# Nanobody variants against a DUF2255 family protein

The target is a DUF2255 family protein from a Chloroflexota bacterium.

Target sequence: MKGMAKKSEDLLWKLAESDEVDIETRRDAKSPLHRTTIWIVPTEDGIYIRSYKGKKGRWYQEAIANPHVTIRVGRRKGAARAEPEHSPLVIRAVNAAYRKKYGERWPEETKEMFKRSILPTTLRLTPA

Starting nanobody, numbered sequentially like the target: QVQLQESGGGLVQPGGSLRLSCAASGLVSSIYYVGWFRQAPGKEREFVAMIIWNDGDTDYADSVKGRFTISRDNGKNTVYLQMDSLKPEDTAVYYCAAALGKLPFVELPSSYSSWGQGTQVTVSS

Backbone model:
Amino acid sequence: MKGMAKKSEDLLWKLAESDEVDIETRRDAKSPLHRTTIWIVPTEDGIYIRSYKGKKGRWYQEAIANPHVTIRVGRRKGAARAEPEHSPLVIRAVNAAYRKKYGERWPEETKEMFKRSILPTTLRLTPA
Amino acid sequence: QVQLQESGGGLVQPGGSLRLSCAASGLVSSIYYVGWFRQAPGKEREFVAMIIWNDGDTDYADSVKGRFTISRDNGKNTVYLQMDSLKPEDTAVYYCAAALGKLPFVELPSSYSSWGQGTQVTVSS
């Protein structure tokens, strides 16, 4: 009964409704915190992000070194864990999600997310 | 809106230096980041450098790292591109551009909504 409804209080899912979010990353607890604006997409099974700069992106490298990240929209924030997603089926669903959310309004930018250097940077976000 | 005006272009010998300026006016509080682009004849407009307006973080194209420095003067709405160790391959029209939205695609010209008129840089003997 209570498990039937999606919980509207799941903060990450609400933050993922925004067009852009900020991700806060740091290499470890003693390193500086960095805030970077990124795109974010929901699928049926999860919430995903990619690095537009591929594996060279600072936030991506920091998130790989330290998977505990924060997602922000304005004053709202949610702690998350970022983990690599390599499943080809999930990657295809994530591509479709980018096209659905951004493709009509931002076609050139959306195409960047499908480049060979970008696809491997797909991370799944789960609430921390 | 935001208006941008470049200055500081010119003719310089290889190995020389130039400093370009980009003066922003209008609703400058709406700027998220400023970028420099360049375009040589017959080529696509190419990303050079970017600075985030409020925190000063920078990024550079690989072809200019270590030779070019982008900066912003506190208290003024001017962005600079210091270009050192200039090569003939740096010859181009240089444009500054402002992003008024939070698009994360800083190397794409389509992410910038305000553009200057451009300033010519020529590196030649």

All structures and binding outcomes here are computed predictions, not measurements.

## Variant 1

The nanobody's CDR3 loop receives L103→V, F105→Y and L108→P. L103 rests against target W39 and W106, F105 sits among target W39, Y52, E109, E112 and M113, and L108 lies along target E109 and E112.

The variant ranks far lower and has no reliable placement. An added hydroxyl may suit the partly hydrophobic site of F105 poorly, though either leucine substitution could also be responsible.

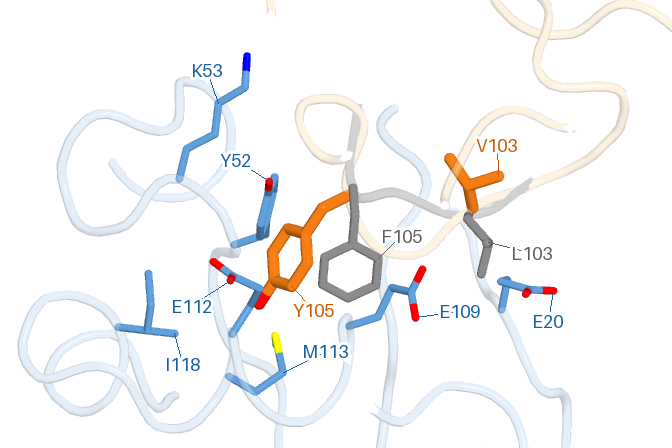
F105→Y and L103→V overlaid on the earlier pose near target Y52, E109 and M113, with old side chains gray, new ones orange and target residues blue. In every panel, a dashed line is a polar contact in that particular model; the text follows the consensus of the predictions, so the two can differ.

## Variant 2

D57→S changes a CDR2 residue that grazes target R58. It accompanies K102→R, where lysine forms a salt bridge with target D22 and touches T37, and L103→P, beside the target tryptophans.

Together they are predicted to impair binding severely. The model cannot settle on a complex, so contacts offer no explanation.

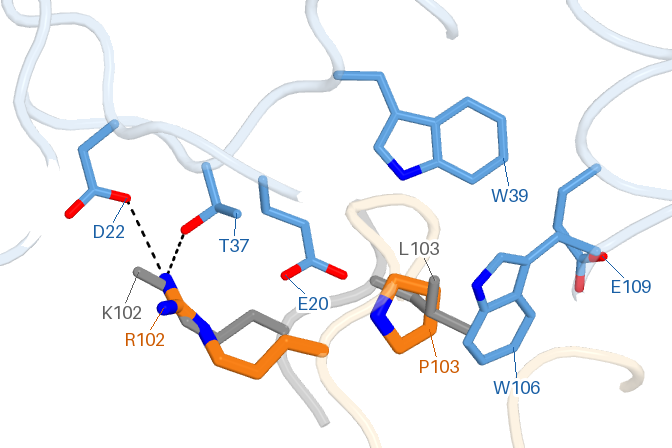
K102→R and L103→P with target D22, T37, W39 and W106.

## Variant 3

The substitutions are D59→G, F105→Y and S111→H. D59, in CDR2, pairs with target K53, F105 lies between target W39 and M113, and S111 brushes target E109.

By the model, this variant is much less likely to bind, and its position is uncertain. Glycine cannot keep the salt bridge, and tyrosine is again suspect, but neither is tested alone.

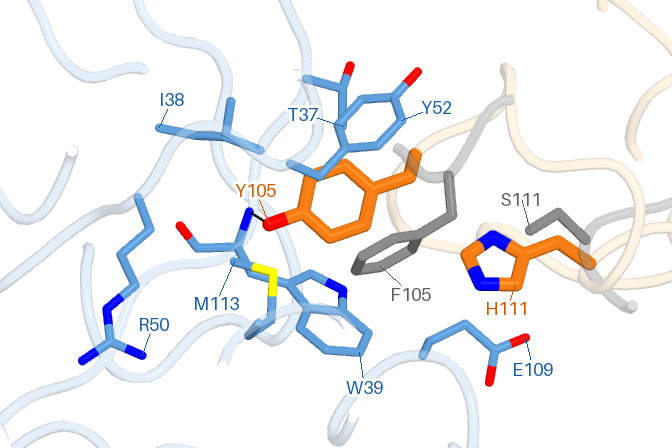
F105→Y and S111→H with target W39, Y52, E109 and M113.

## Variant 4

D59→N and K102→V replace the partners of target K53 and D22, while L108→M alters the side chain along target E109 and E112.

The ranking falls far, with no dependable docking. Neutralizing both an acid and a base probably sacrifices the charge matching that helps orient the nanobody.

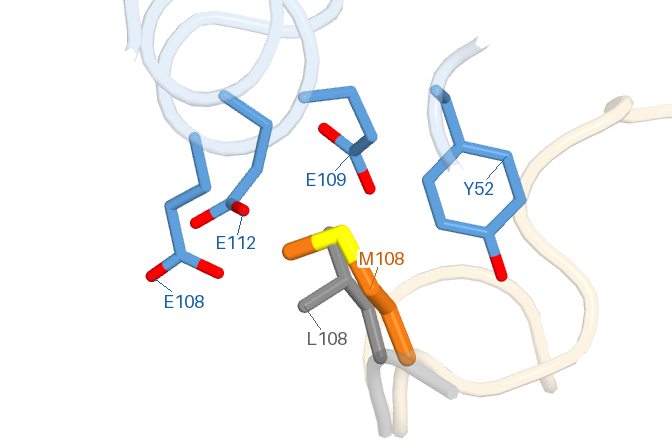
L108→M with target Y52, E108, E109 and E112.

## Variant 5

This variant combines D59→K, opposite target K53, with L103→Q, against the target tryptophans, and S111→A, near target E109.

Predicted binding suffers badly, and no clear complex emerges. Lysine facing lysine would turn attraction into repulsion, one plausible cause.

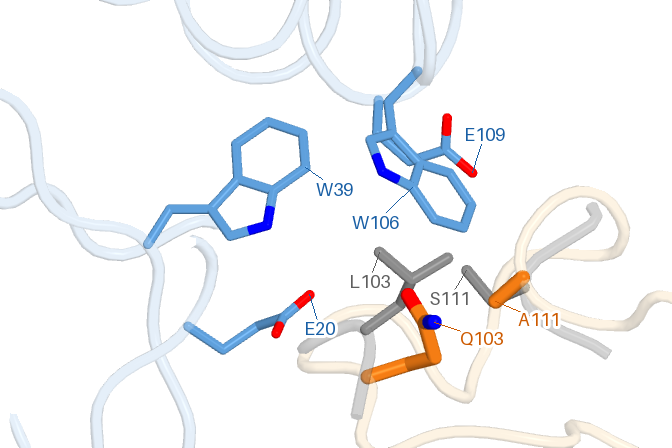
L103→Q and S111→A with target W39, W106 and E109.

## Variant 6

D57→V, E107→D and S111→L alter residues that only skim target R58, Y52 and E109, respectively.

The variant ranks far below the parent sequence and cannot be placed reliably. Such faint original contacts do not explain the drop.

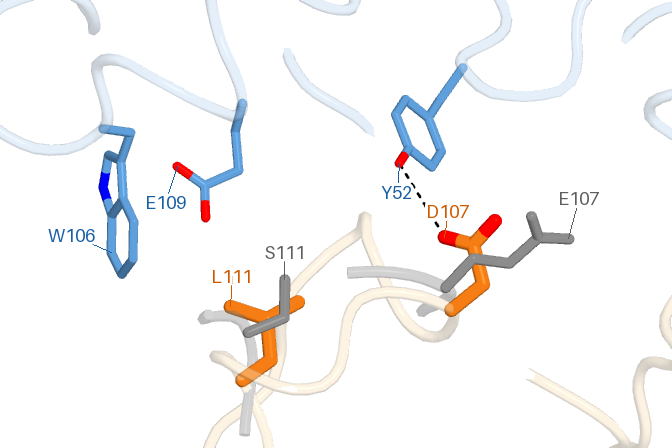
E107→D and S111→L with target Y52, W106 and E109.

## Variant 7

Consecutive CDR3 residues change through K102→H, L103→R and P104→Q. K102 pairs with target D22, L103 meets the tryptophans, and P104 nestles against target I38 and W39.

The model finds binding much less likely and gives no trustworthy arrangement. Mostly neutral histidine is a poor partner for aspartate, and polar replacements may cover this hydrophobic surface less well.

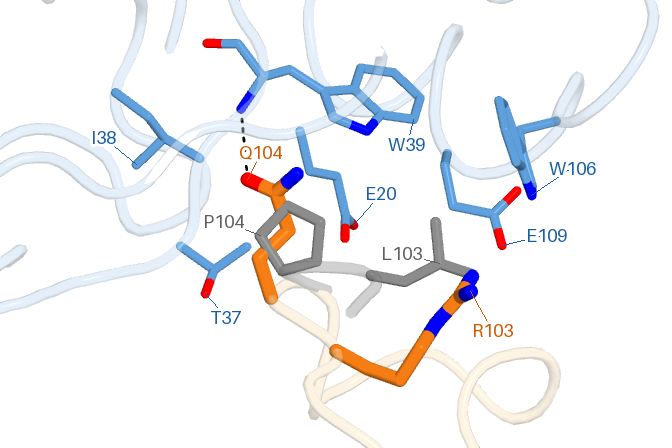
P104→Q and L103→R with target T37, I38, W39 and W106.

## Variant 8

CDR3 takes G101→R, K102→R and V106→T. G101 has no lasting contact, K102 engages target D22 and T37, and V106 grazes target Y52.

The variant ranks higher and becomes the parent sequence, carrying all three substitutions forward. R102 keeps the earlier contacts and adds hydrogen bonds to target T37 and the E20 backbone. T106 gains a backbone hydrogen bond to target Y52, R101 brushes target W106, and L103 leaves target W39. Arginine's broad guanidinium group can serve several acceptors at once, which may help. However, K102→R also appears in variant 2, so it is no guarantee.

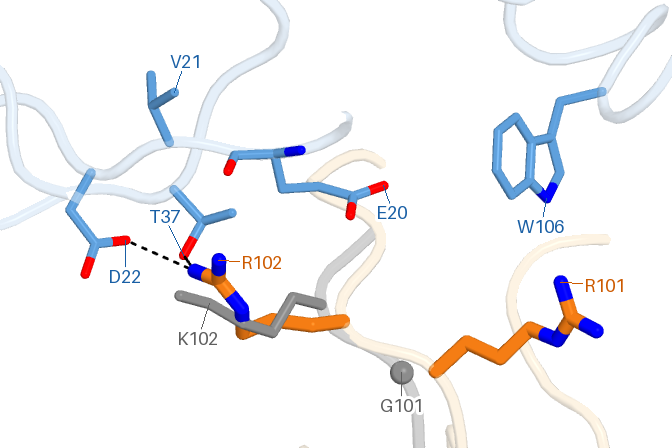
K102→R and G101→R with target E20, D22, T37 and W106.

## Variant 9

Next come L100→G, P104→I and E107→D. L100 makes no persistent contact, and P104 covers target T37, I38 and W39. E107 now touches target K53 and has a backbone hydrogen bond to Y52.

The combination is predicted to impair binding. I104 extends to target E20, which also pairs with R102, and D107 hydrogen-bonds to target Y52. However, the salt bridges from D59 to target K53 and D62 to target K56 disappear, as does the R102 hydrogen bond to target T37. These losses may outweigh the gains.

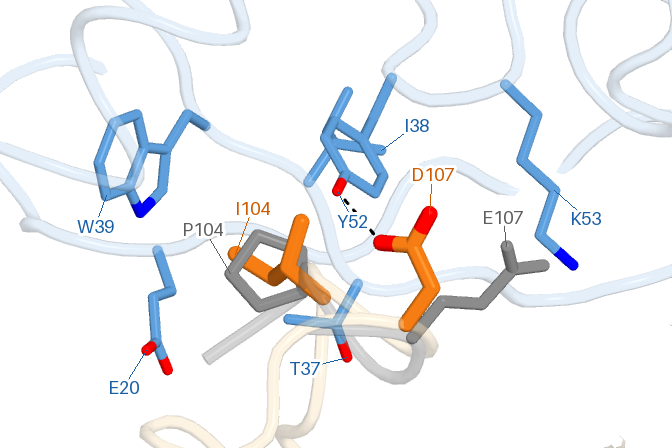
P104→I and E107→D with target E20, I38, W39, Y52 and K53.

## Variant 10

P104→I, at the same target T37–W39 stretch, is joined by L103→P and S111→T. L103 leans on target W106, and S111 just reaches target E109.

By the model, this variant is more likely to bind, and it becomes the parent sequence. P103 only skims target T37, I104 contacts target E20, T37 and I38, and T111 rests on target E109. R101 gains a salt bridge to target E109, and R102 trades its hydrogen bond to the target E20 backbone for a salt bridge, while S110 loses its bond to target E109.

Moving the proline may reshape the loop so that both arginines reach acids. L103→P and P104→I each appear earlier in lower-ranked variants, suggesting that context matters.

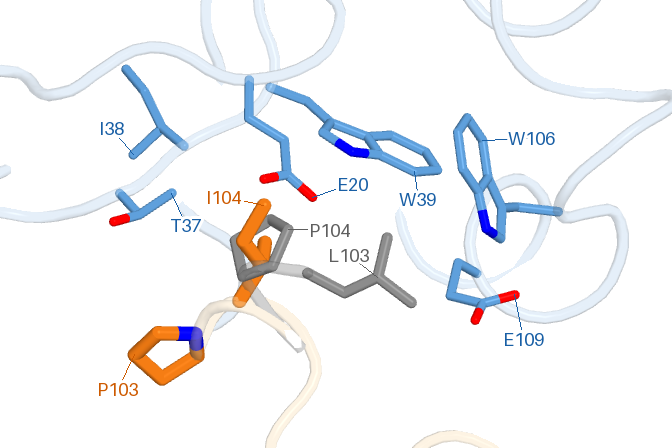
P104→I and L103→P with target E20, T37, I38, W39 and W106.

## Variant 11

R101→G and T111→N change residues that meet target E109, by salt bridge and close contact respectively. P103→N replaces the proline near target T37.

The ranking drops sharply, and the binder's position is unresolved. Losing the charge pair while loosening the loop is a possible cause.

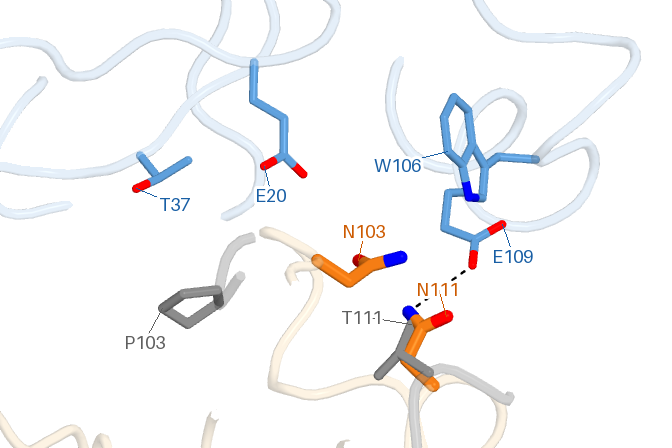
T111→N and P103→N with target T37, W106 and E109.

## Variant 12

The substitutions are D57→V, D59→W and R101→L. In the parent sequence, these residues form salt bridges with target R58, K53 and E109, respectively.

Binding is predicted to be greatly impaired. V57 and L101 hold no contact, while W59 lies against target K53 and K56. Hydrophobic contact apparently cannot replace the lost charge pairs.

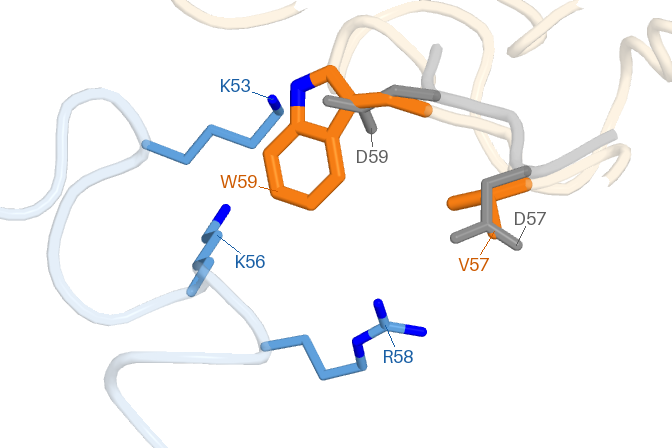
D59→W and D57→V with target K53, K56 and R58.

## Variant 13

D57→G, I104→T and S110→A alter, in order, the partner of target R58, the side chain against target E20, T37 and I38, and a hydrogen bond to target E108.

This variant ranks far lower. G57 loses contact, and A110 merely touches target E108. New hydrogen bonds from T104 to target E20 and a backbone one between L108 and target Y52 seem insufficient to offset the lost polar contacts and reduced packing.

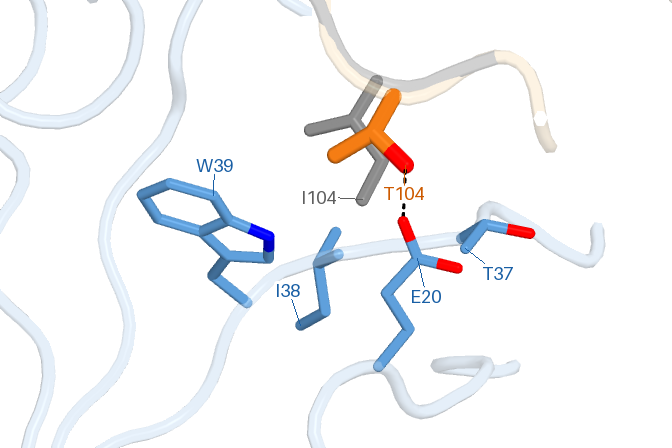
I104→T with target E20, T37, I38 and W39.

## Variant 14

R101→M and T111→S replace residues contacting target E109, and P103→R replaces the proline skimming target T37.

The model rates binding as far less likely. None of the new residues maintains contact, and R102 loses its salt bridge to target E20, although I104 reaches target W39. An arginine at 103 does not stand in for R101, suggesting that placement matters more than net charge.

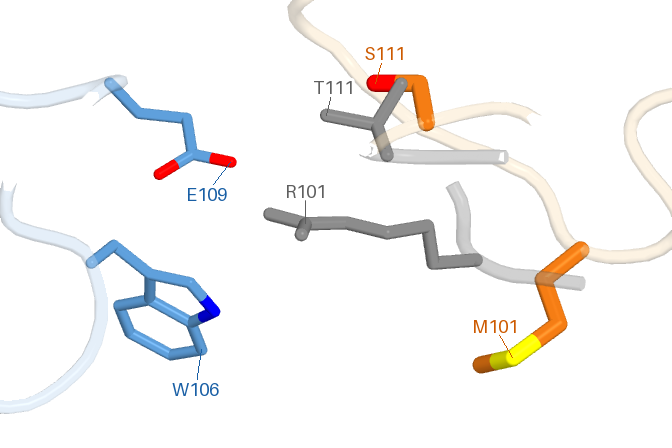
R101→M and T111→S with target W106 and E109.

## Variant 15

Here the substitutions are F105→N, L108→V and S110→V. F105 occupies the site lined by target W39, Y52 and M113, L108 lies along target E108, E109 and E112, and S110 hydrogen-bonds to target E108.

The variant falls far in rank, without a credible docking. Smaller side chains at 105 and 108 probably leave gaps, and valine lacks serine's hydroxyl.

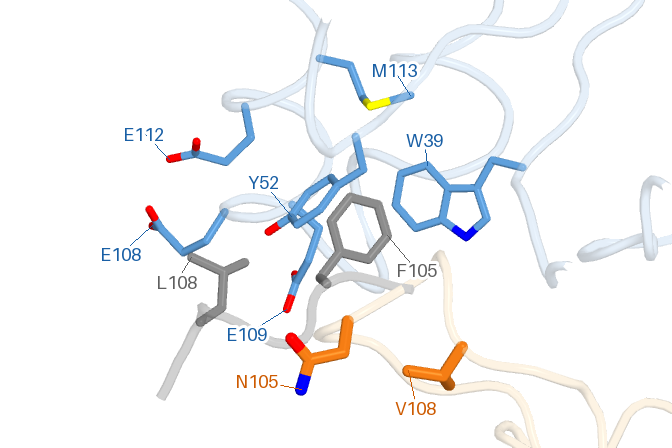
F105→N and L108→V with target W39, Y52, E109, E112 and M113.

## Variant 16

P103→L and I104→P restore the starting residues at positions near target E20, T37 and I38. I52→S changes a CDR2 residue with no stable contact.

Predicted binding weakens. L103 returns to target W106 and P104 to target W39, but the salt bridges from R101 to target E109 and R102 to target E20 vanish. This supports the idea that P103 and I104 position the arginines, although I52→S may contribute.

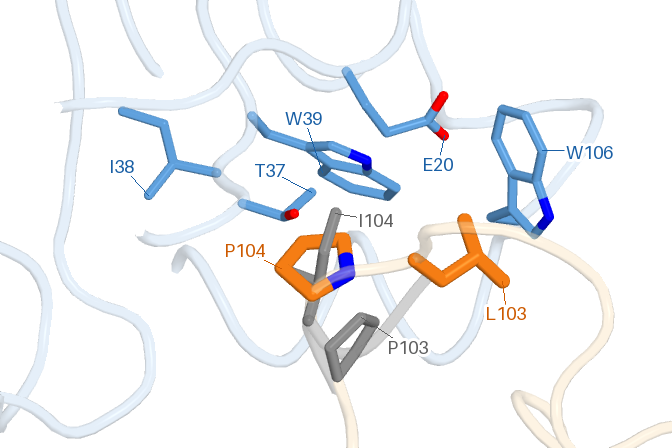
I104→P and P103→L with target E20, I38, W39 and W106.

## Variant 17

R102→P changes the partner of target E20, D22 and T37. With it come I104→A, against target E20, T37 and I38, and E107→D, against target Y52.

The result ranks much lower. P102 only touches target E20, and A104 only target T37. R101 gains a salt bridge to target E20 and D107 a hydrogen bond to target Y52, apparently too little to replace the R102 network.

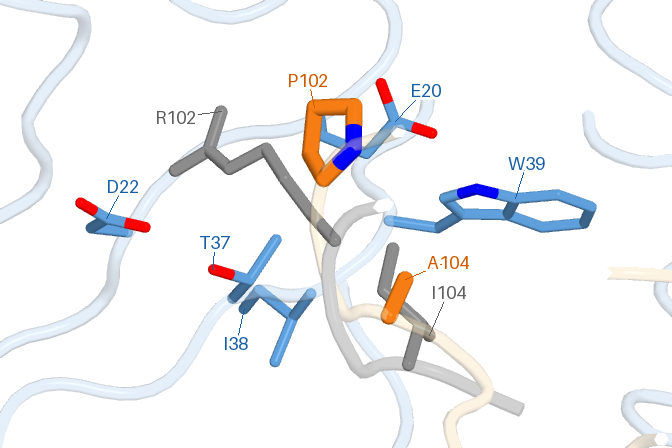
I104→A and R102→P with target E20, D22, T37 and I38.

## Variant 18

The same positions, facing target E20, D22, T37, I38 and Y52, receive R102→K, I104→P and E107→D.

These substitutions are predicted to impair binding heavily. K102 touches target T37 without any salt bridge, and P104 regains target W39. D57 loses its pairing with target R58, and R101 leaves target E109 to sit near the like charge of target R105. Retaining the charge at 102 seems insufficient when the surrounding loop changes.

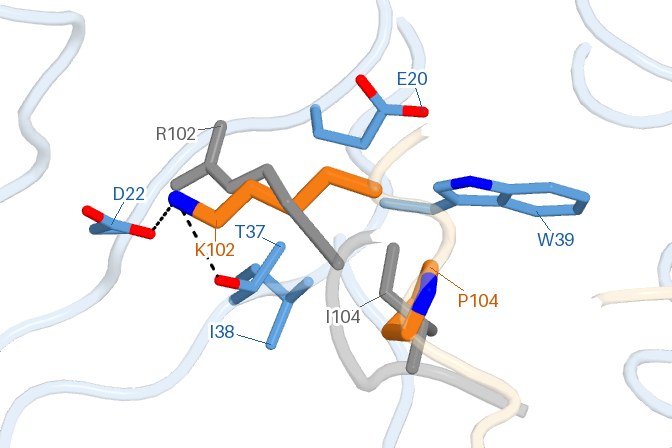
I104→P and R102→K with target E20, D22, T37 and W39.

## What this target wants from a binder

Variant 10 is the best overall, ranking far above the start with a confidently predicted interface. It carries G101→R, K102→R, L103→P, P104→I, V106→T and S111→T.

Final sequence: QVQLQESGGGLVQPGGSLRLSCAASGLVSSIYYVGWFRQAPGKEREFVAMIIWNDGDTDYADSVKGRFTISRDNGKNTVYLQMDSLKPEDTAVYYCAAALRRPIFTELPSTYSSWGQGTQVTVSS

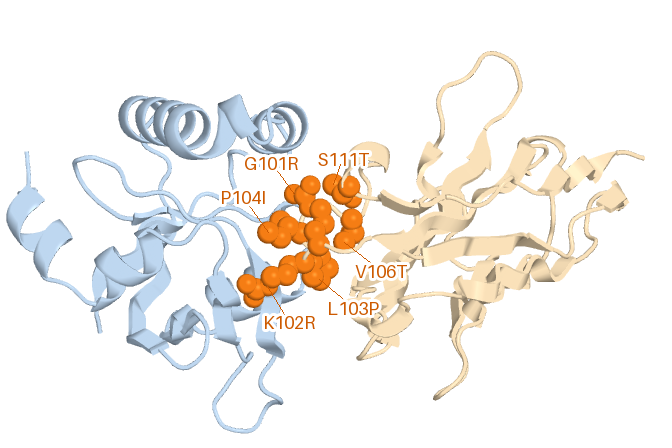
The final complex, with the target pale blue, the binder pale orange and side chains that differ from the start as orange spheres.

No substitution is tested alone, so these preferences are inferred from combinations. The predictions favor matched charges: CDR2 aspartates at 57 and 59 facing target R58 and K53, and CDR3 arginines at 101 facing target E109 and at 102 facing target E20, D22 and T37. Proline at 103 followed by isoleucine at 104 appears to present those arginines well.

They also favor phenylalanine at 105 among target W39, Y52 and M113, glutamate at 107 beside target Y52, and leucine at 108 along the target's glutamate-rich helix, where small hydroxyl-bearing residues at 110 and 111 meet target E108 and E109.

The predictions argue against neutralizing or reversing the paired charges, making position 105 polar, replacing L108 or shortening E107. Every variant containing such a change ranks lower, even when it gains contacts elsewhere.